The target is a transglycosylase SLT domain-containing protein from an Actinomycetota bacterium.

Target sequence: MALGVGWLLTPPRLAEQRVTVTPFSVVVEPVEPIPIVHKDRIILPNNMMCPQWAQIAIDTGWQEEDLAMLDHIIHRESRCYSAVHYSQDPNGGSYGLMQVNAYWCKPSDWYPNGYLQAFGVLDNCEQLFEPRINLLSARLIWLYSLREHDDGWLPWQT

Starting binder sequence: MESRRERLRKVINRLYDKARRAGDIIRAIAVDFLFIEVVEVNPTLAEILYARLSPEVRRAVEERERELASAPGASDDPDVRELRRLLAEEEER

Folding the sequences together gives this model.
């Protein structure tokens, strides 16, 4: 059942893919075995500016077709460094690989504990220095922008 | 001609906006999760996020999923019914 197809008609697998459900699942979803990688699996371009982050991006929900733009933005925003804080930006600044703005991790009238906190992605803005949390948070923000504005890249003005 | 995906995005936005106007932040987050799960079909992200959702948000997600799995016309919300109809359509290539 691949594929942007009628599979969406009855996606029983999404409803059944709950994590943390049983006595045998004491941690966040165990790594499911990745299906056998096709022998012709797309190789990441050798000319990436920040290739060290590509696997974490995939692991946090970025797609292969997003990697070229993501790489460009990571390099532009943080020069591939995870411990970057630009305090001059609004809301207390921007953090990490994608320079995620503190707007997303601070309380507001609509999200009393913060938007990213409401999804359980992090507890505070400083966790955005962790590459996995930064890329996960950025993907969630990308999807918010895609839904809201039909353009996931809008927060990074691309 | 508006694509099926664009129609899905628009109905999800109406559900999101309805929750926001009602001050129902829990439901608004659940609608964003639904967007990830059934419109963008991002199972990696959905699995990560579902494991981290608060009990309240998780229940709201499950309630909406049950509404979408119910017989046509089971929901009082016309936008839920429209979403269910769109999800039942076969995606064109």
């Amino acid at each position: 059942m691949a594929l942007g197809v009628g599979w969406l008609l009855t996606p029983p697998r999404l409803a059944e893919q709950r994590v943390t459900v049983t006595p045998f699942s004491v941690v966040v979803e165990p790594v499911e075995p990745i299906p056998i990688v096709h022998k012709d699996r797309i190789i990441l371009p050798n000319n990436m500016m920040c290739p060290q982050w590509a696997q974490i991006a995939i692991d946090t929900g970025w797609q292969e077709e997003d990697l070229a733009m993501l790489d460009h933005i990571i390099h532009r925003e943080s020069r591939c460094y995870s411990a970057v804080h630009y305090s001059q930006d609004p809301n207390g600044g921007s953090y990490g690989l994608m320079q995620v703005n503190a707007y997303w991790c601070k309380p507001s009238d609509w999200y009393p504990n913060g938007y990213l906190q409401a999804f359980g992605v992090l507890d505070n803005c400083e966790q955005l220095f962790e590459p996995r949390i930064n890329l996960l948070s950025a993907r969630l923000i990308w999807l918010y922008s895609l839904r809201e504005h039909d353009d996931g890249w809008l927060p990074w003005q691309t | 001609m508006e694509s099926r995906r664009e129609r899905l995005r628009k109905v999800i936005n109406r559900l999101y906006d309805k929750a926001r106007r009602a001050g129902d932040i829990i439901r608004a987050i659940a609608v964003d999760f639904l967007f990830i799960e059934v419109v963008e079909v991002n199972p990696t992200l959905a699995e990560i996020l579902y494991a981290r959702l608060s009990p309240e948000v998780r229940r709201a997600v499950e309630e909406r999923e049950r509404e979408l799995a119910s017989a046509p016309g089971a929901s009082d919300d016309p936008d839920v019914r429209e979403l269910r109809r769109l999800l039942a359509e076969e995606e064109e290539r």

All structures and outcomes here come from computed predictions, and no affinity has been measured.

Problem: The starting binder is the working design until a variant outranks it. In its second helix, Phe35 lies against the target's Leu143, Leu146 and Arg147, and Ile36 against Leu143. What happens with valine in place of Phe35 and tryptophan in place of Ile36?

Solution: The variant ranks far lower. The binder shifts, and although Trp36 reaches the target's Leu140 and Leu143, Val35 only grazes Arg147. Extra bulk at one position apparently cannot replace the ring lost next door.

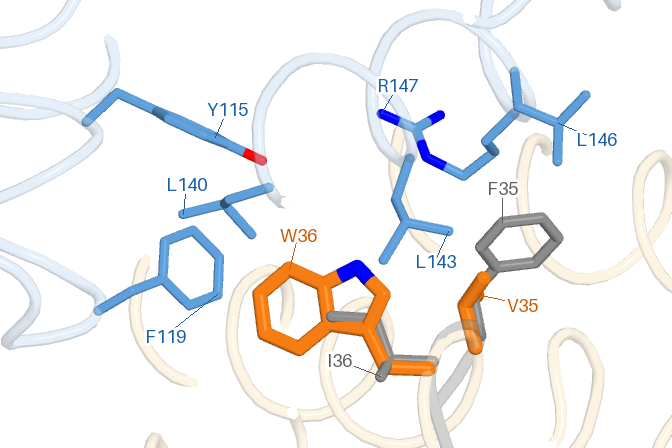
Edits at binder positions 35 and 36 near target Leu143 and Arg147, with old side chains gray, new ones orange and target residues blue. These views use one predicted model apiece and draw its polar contacts as dashes; only those that persist from model to model count as bonds in the text.

Problem: The binder's Arg58 and Glu89, in its fourth and fifth helices, have no steady hold on the target. Does it matter to put aspartate in place of Arg58 and alanine in place of Glu89?

Solution: Predicted binding is weaker. Neither new residue engages the target, and the binder's Asp32 loses its hydrogen bond to target Tyr115. The contacts do not explain this indirect effect.

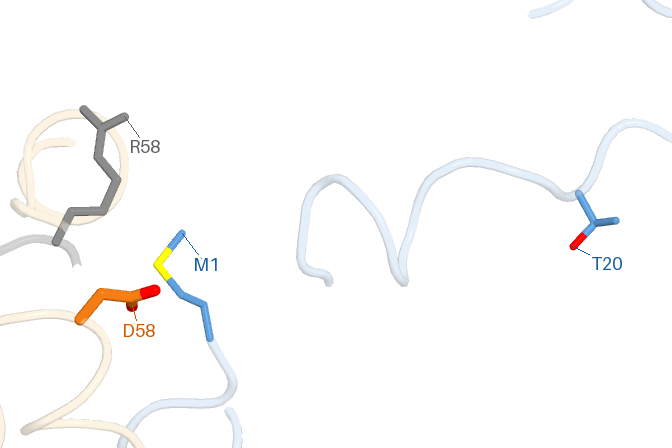
Aspartate in place of Arg58, with target Met1 and Thr20.

Problem: Tyr16, in the binder's first helix, hydrogen-bonds to the target's Tyr111 and rests on Arg147, while Glu90 makes no steady contact. How does glutamate in place of Tyr16 fare, with leucine in place of Glu90?

Solution: It comes out far behind in the prediction. Glu16 forms a salt bridge with target Arg147, but gives up the Tyr111 bond and sits near the like-charged Glu148. The new charge pair probably cannot repay those costs.

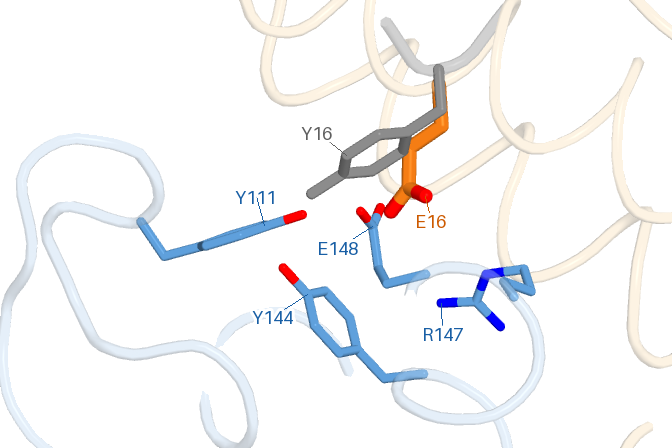
Glutamate in place of Tyr16, with target Tyr111, Arg147 and Glu148.

Problem: The binder's Ile29 nestles against the target's Tyr111, Ala118 and Phe119, and Leu49, in the third helix, also touches Phe119. What follows from lysine in place of Ile29 and alanine in place of Leu49?

Solution: The variant scores far below the working design, with no reliable placement on the target. A charge against a greasy patch and a shortened side chain could each be responsible.

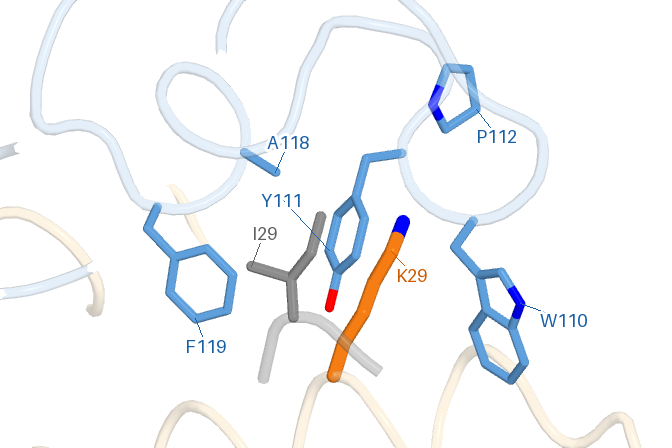
Lysine in place of Ile29, with target Tyr111, Ala118 and Phe119.

Problem: The binder's Leu45 touches the target's Leu143, and Glu65 has no regular partner there. What about tryptophan in place of Leu45 and leucine in place of Glu65?

Solution: The pair is expected to reduce affinity greatly. Trp45 spreads over the target's Gly61, Leu136, Arg139, Leu140 and Leu143, and Leu65 meets its Leu8. But the binder moves, parting its Ile29 from target Tyr111 and its Phe35 from Leu143. The large ring may be wedging established contacts apart.

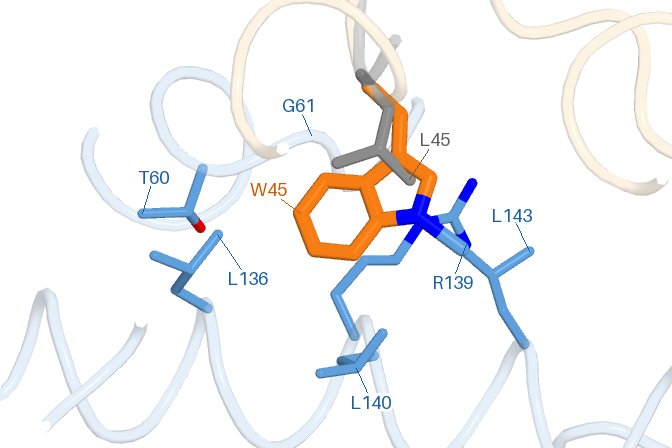
Tryptophan in place of Leu45, with target Leu136, Leu140 and Leu143.

Problem: Binder Tyr16 uses its hydroxyl to bond with target Tyr111 and its ring to cover Arg147. How does tryptophan in place of Tyr16 compare, alongside glutamine in place of the non-contacting Glu65?

Solution: This variant ranks lower. Trp16 still covers target Arg147, but the hydrogen bond is gone. Together with the glutamate variant, this suggests that the site favors both ring and hydroxyl.

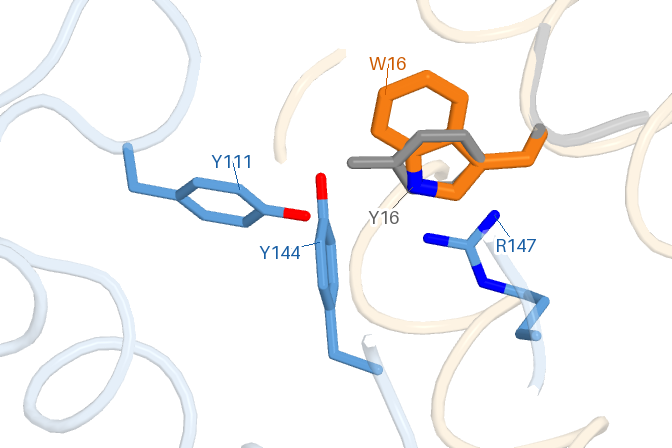
Tryptophan in place of Tyr16, with target Tyr111, Tyr144 and Arg147.

Problem: The binder's Arg9 lies along the target's Arg147, bonds to its backbone and forms a salt bridge with Asp150. Binder Val41, in a loop, brushes target Trp7. What comes of lysine in place of Arg9 and isoleucine in place of Val41?

Solution: Predicted binding weakens. Lys9 keeps the salt bridge but loses the hold on target Arg147, and Ile41 merely skims target Gln63. Arginine's broader tip may help here, though the two edits cannot be separated.

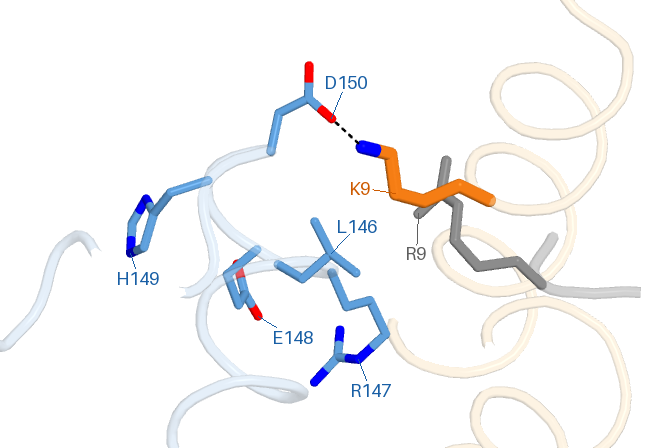
Lysine in place of Arg9, with target Arg147 and Asp150.

Problem: Close to Ile29 and its hydrophobic contacts, the binder's Asp32 hydrogen-bonds to target Tyr115 and pairs with Arg147. What is the effect of glutamate in place of Ile29 and asparagine in place of Asp32?

Solution: The variant falls far behind, and the prediction settles on no dependable complex. Glutamate probably suits the patch around target Phe119 no better than lysine, and neutral asparagine cannot form a salt bridge.

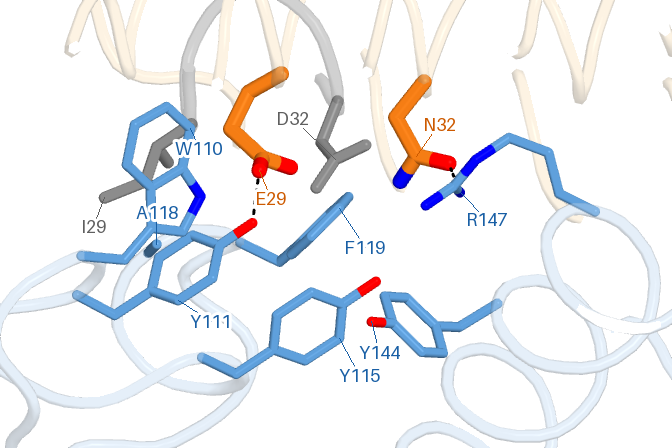
Edits at binder positions 29 and 32, with target Tyr115, Phe119 and Arg147.

Problem: Binder Leu49 leans on target Phe119, while Glu62 holds nothing on the target. How does the design respond to glutamine in place of Leu49 and aspartate in place of Glu62?

Solution: It ranks much lower, again without a trustworthy binding position. The likelier cause is glutamine, whose polar amide is a poor partner for a hydrophobic surface.

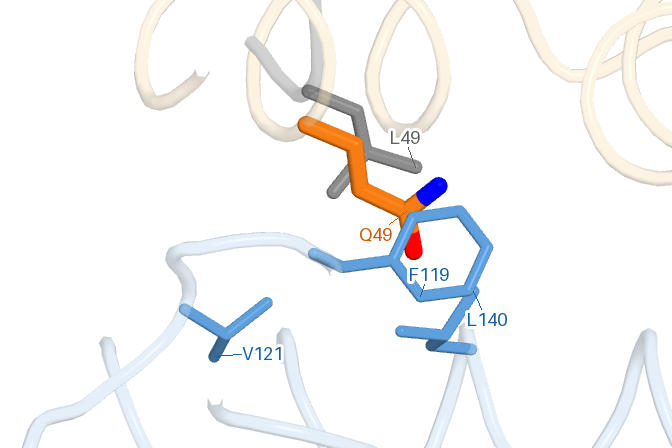
Glutamine in place of Leu49, with target Phe119, Val121 and Leu140.

Problem: Neither Glu37 nor Glu47 of the binder touches the target consistently. What do valine in place of Glu37 and arginine in place of Glu47 bring?

Solution: The ranking is about level, so the working design stays. Val37 meets the target's Trp7 and Leu8, and Arg47 grazes its Thr10 and Pro11. These contacts near the start of the target chain seem to add little.

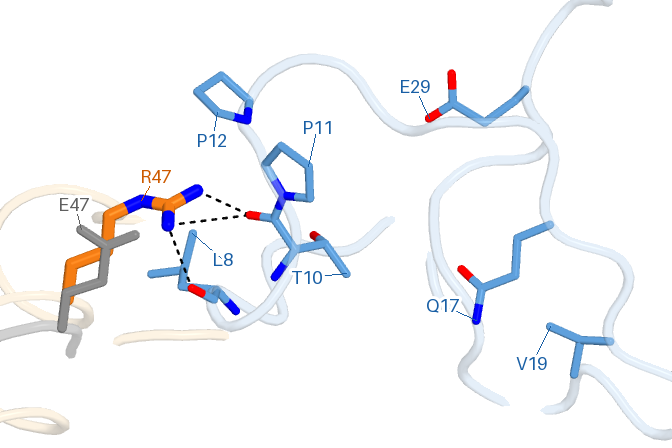
Arginine in place of Glu47, with target Thr10 and Pro11.

Problem: Binder Ile29 touches target Tyr111, Ala118 and Phe119, whereas Ala51, in the third helix, has no steady contact. What happens with valine in place of Ile29 and proline in place of Ala51?

Solution: The variant scores far above the starting binder and becomes the working design. Val29 keeps only target Phe119, but the binder resettles so that its Tyr16 hydrogen-bonds to target Trp110 and its Ala28 rests on that ring. A smaller, still hydrophobic residue may allow a closer fit, or Pro51, which stays off the target, may reshape its helix. Neither edit can take the credit alone.

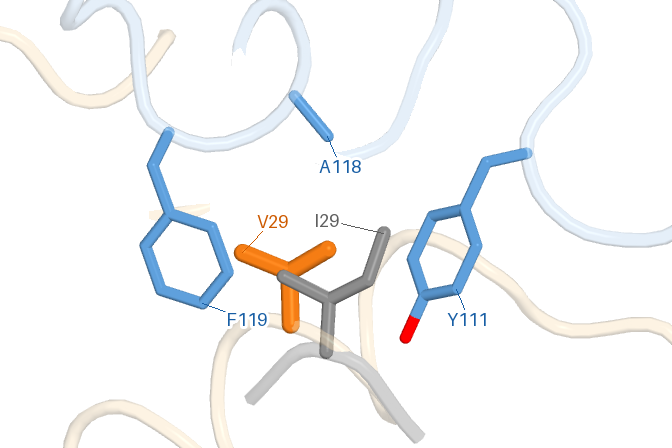
Valine in place of Ile29, with target Tyr111, Ala118 and Phe119.

Problem: In this working design, Arg9 still engages target Arg147 and Asp150, and Thr44 sits on target Gly61. How does lysine in place of Arg9 fare with isoleucine in place of Thr44?

Solution: Predicted binding is essentially unchanged, and neither edit is kept. Lys9 now retains both the Asp150 salt bridge and the packing on Arg147, while Ile44 adds target Lys39. Lysine may suffice when it preserves that packing.

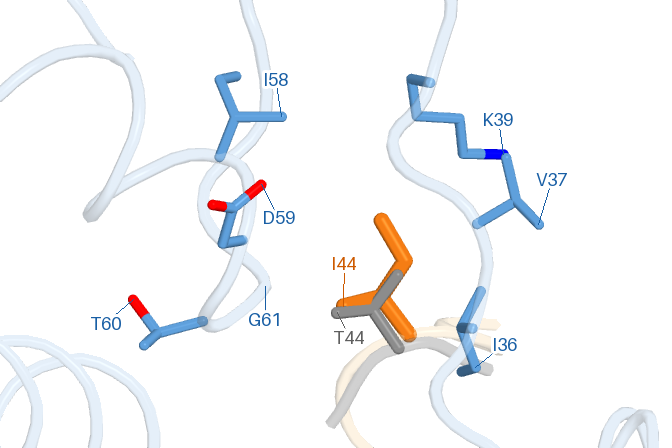
Isoleucine in place of Thr44, with target Lys39 and Gly61.

Problem: The binder's Asn13 lies against target Arg147 and hydrogen-bonds to its side chain and backbone. Glu91 makes no lasting contact. What about isoleucine in place of Asn13 and glycine in place of Glu91?

Solution: A large drop in affinity is expected. Ile13 still touches target Arg147, but a hydrocarbon side chain cannot make the amide's hydrogen bonds, which is probably the main cost.

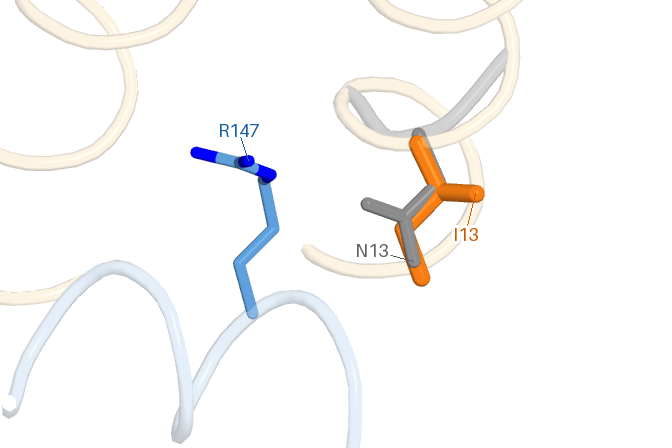
Isoleucine in place of Asn13, with target Arg147.

Problem: Binder Ile48 fits against the target's Thr60 and Leu136, and Ala88 stays clear of the target. What results from phenylalanine in place of Ile48 and threonine in place of Ala88?

Solution: The variant ranks far lower. The binder shifts, and Phe48 keeps target Leu136 but loses Thr60. A flat ring may fit this spot less well than a compact, branched side chain.

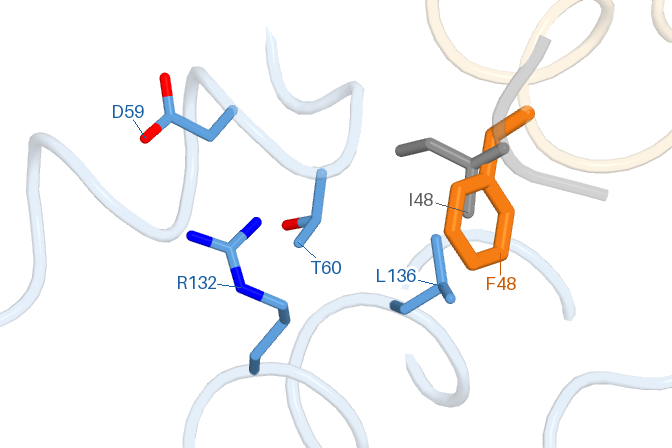
Phenylalanine in place of Ile48, with target Thr60 and Leu136.

Problem: What if phenylalanine in place of Ile48, at the same Thr60 and Leu136 site on the target, comes with asparagine in place of the non-contacting Glu65?

Solution: This too comes out behind in the prediction, though by less. Phe48 only brushes target Arg132 and Leu136, and the binder's Tyr16 loses its bond to target Trp110. Two setbacks with different companion edits point to phenylalanine as the likely cause.

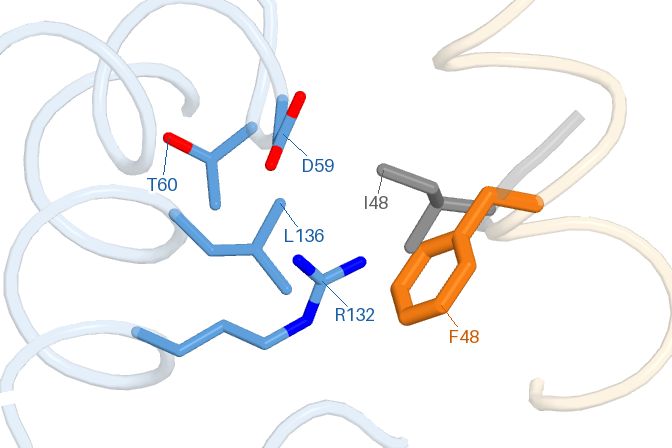
Phenylalanine in place of Ile48, with target Thr60, Arg132 and Leu136.

Problem: The binder's Ile36 and Leu49 contact the target's Leu143 and Phe119, respectively. How does it do with glycine in place of Ile36 and asparagine in place of Leu49?

Solution: It scores far below the working design, and no convincing complex emerges. Both edits strip away hydrophobic contact, and glycine may also loosen the second helix.

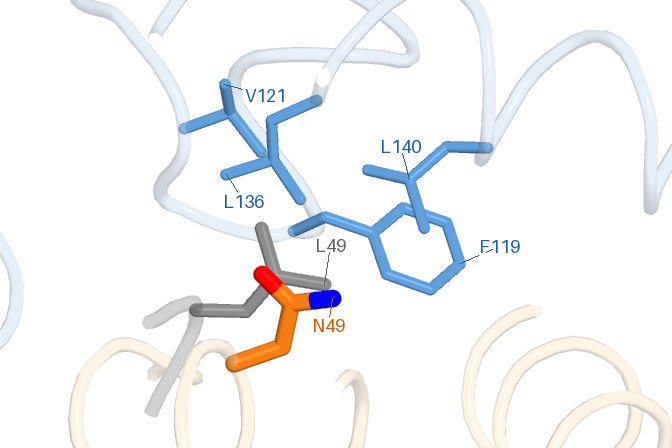
Asparagine in place of Leu49, with target Phe119, Leu136 and Leu140.

Problem: Binder Val38 just skims the target's Pro11 and Leu14, and Leu49 rests on its Phe119. What follows from arginine in place of Val38 and isoleucine in place of Leu49?

Solution: Predicted binding is stronger, and both edits join the working design. Arg38 makes no steady contact, while Ile49 and the binder's Leu45 now settle on target Leu140. Unlike alanine, glutamine or asparagine, isoleucine keeps leucine's hydrophobic bulk, and its different branching may improve the fit. A contribution from Arg38 remains possible.

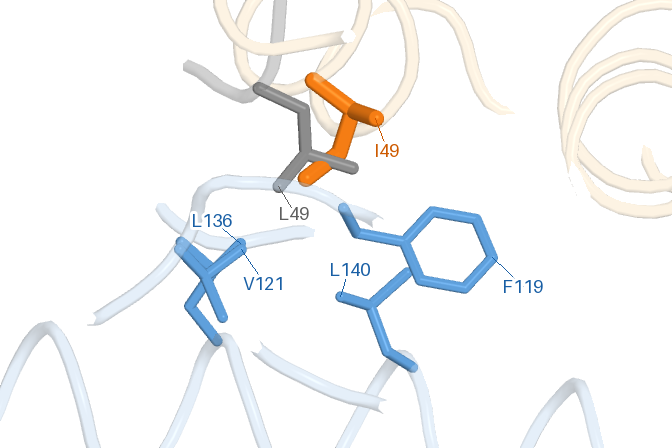
Isoleucine in place of Leu49, with target Phe119 and Leu140.

Problem: Binder Asn13 hydrogen-bonds to target Arg147, and Phe35 covers target Leu143, Leu146 and Arg147. What is the result of glycine in place of Asn13 and serine in place of Phe35?

Solution: The variant ranks lower and is set aside. Gly13 scarcely reaches target Arg147, Ser35 has no steady contact, and the binder's Arg9 loses its salt bridge to target Asp150. Both edits probably weaken the predicted grip around Arg147.

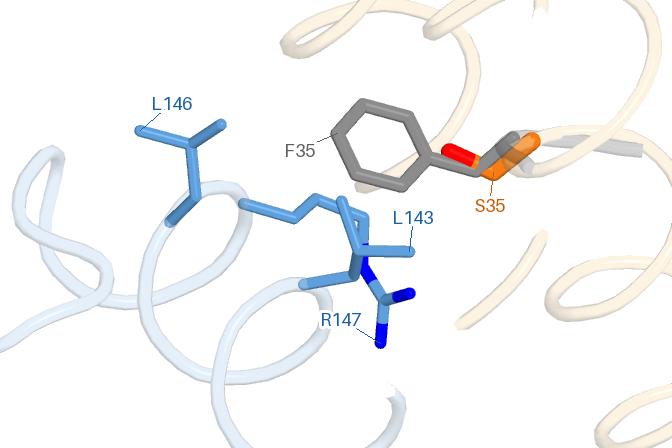
Serine in place of Phe35, with target Leu143, Leu146 and Arg147.

The best design overall carries Val29, Arg38, Ile49 and Pro51. It ranks far above the starting binder, and its interface is predicted with confidence.

Final binder sequence: MESRRERLRKVINRLYDKARRAGDIIRAVAVDFLFIERVEVNPTLAEIIYPRLSPEVRRAVEERERELASAPGASDDPDVRELRRLLAEEEER

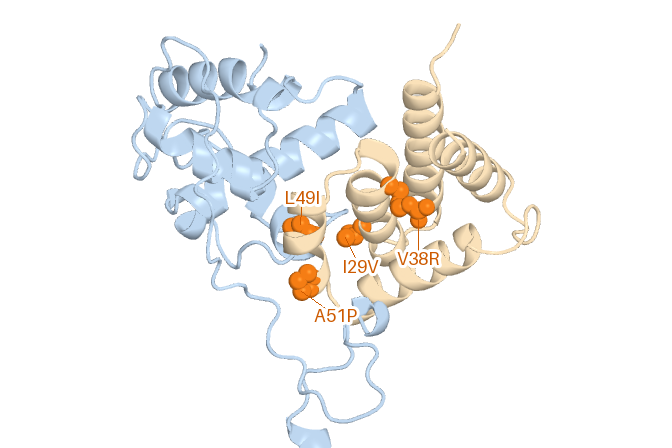
The final complex, with the target pale blue, the binder pale orange and side chains that differ from the start as orange spheres.

The predictions favor a binder that surrounds the target's Arg147. Binder Asn13 supplies a hydrogen-bonding amide, Asp32 a negative charge and Phe35 a ring that also covers target Leu143 and Leu146. Tyr16 lies on the same arginine while bonding to target Trp110 and Tyr111, and a positive residue at binder position 9 pairs with target Asp150.

Across the target's Phe119, Leu136, Leu140 and Leu143, the predictions favor medium-sized aliphatic side chains: the binder's Val29, Ile36, Leu45, Ile48 and Ile49. Val29 arrived with Pro51, and Ile49 with Arg38, so their separate contributions remain uncertain.

They disfavor charge at binder position 29, small or polar residues at 49, large rings at 45 and 48, and giving up the ring at 35 or the hydrogen bonds at 13 and 16. Most of these lessons rest on paired edits, but they agree that preserving a close fit counts for more than touching more of the target.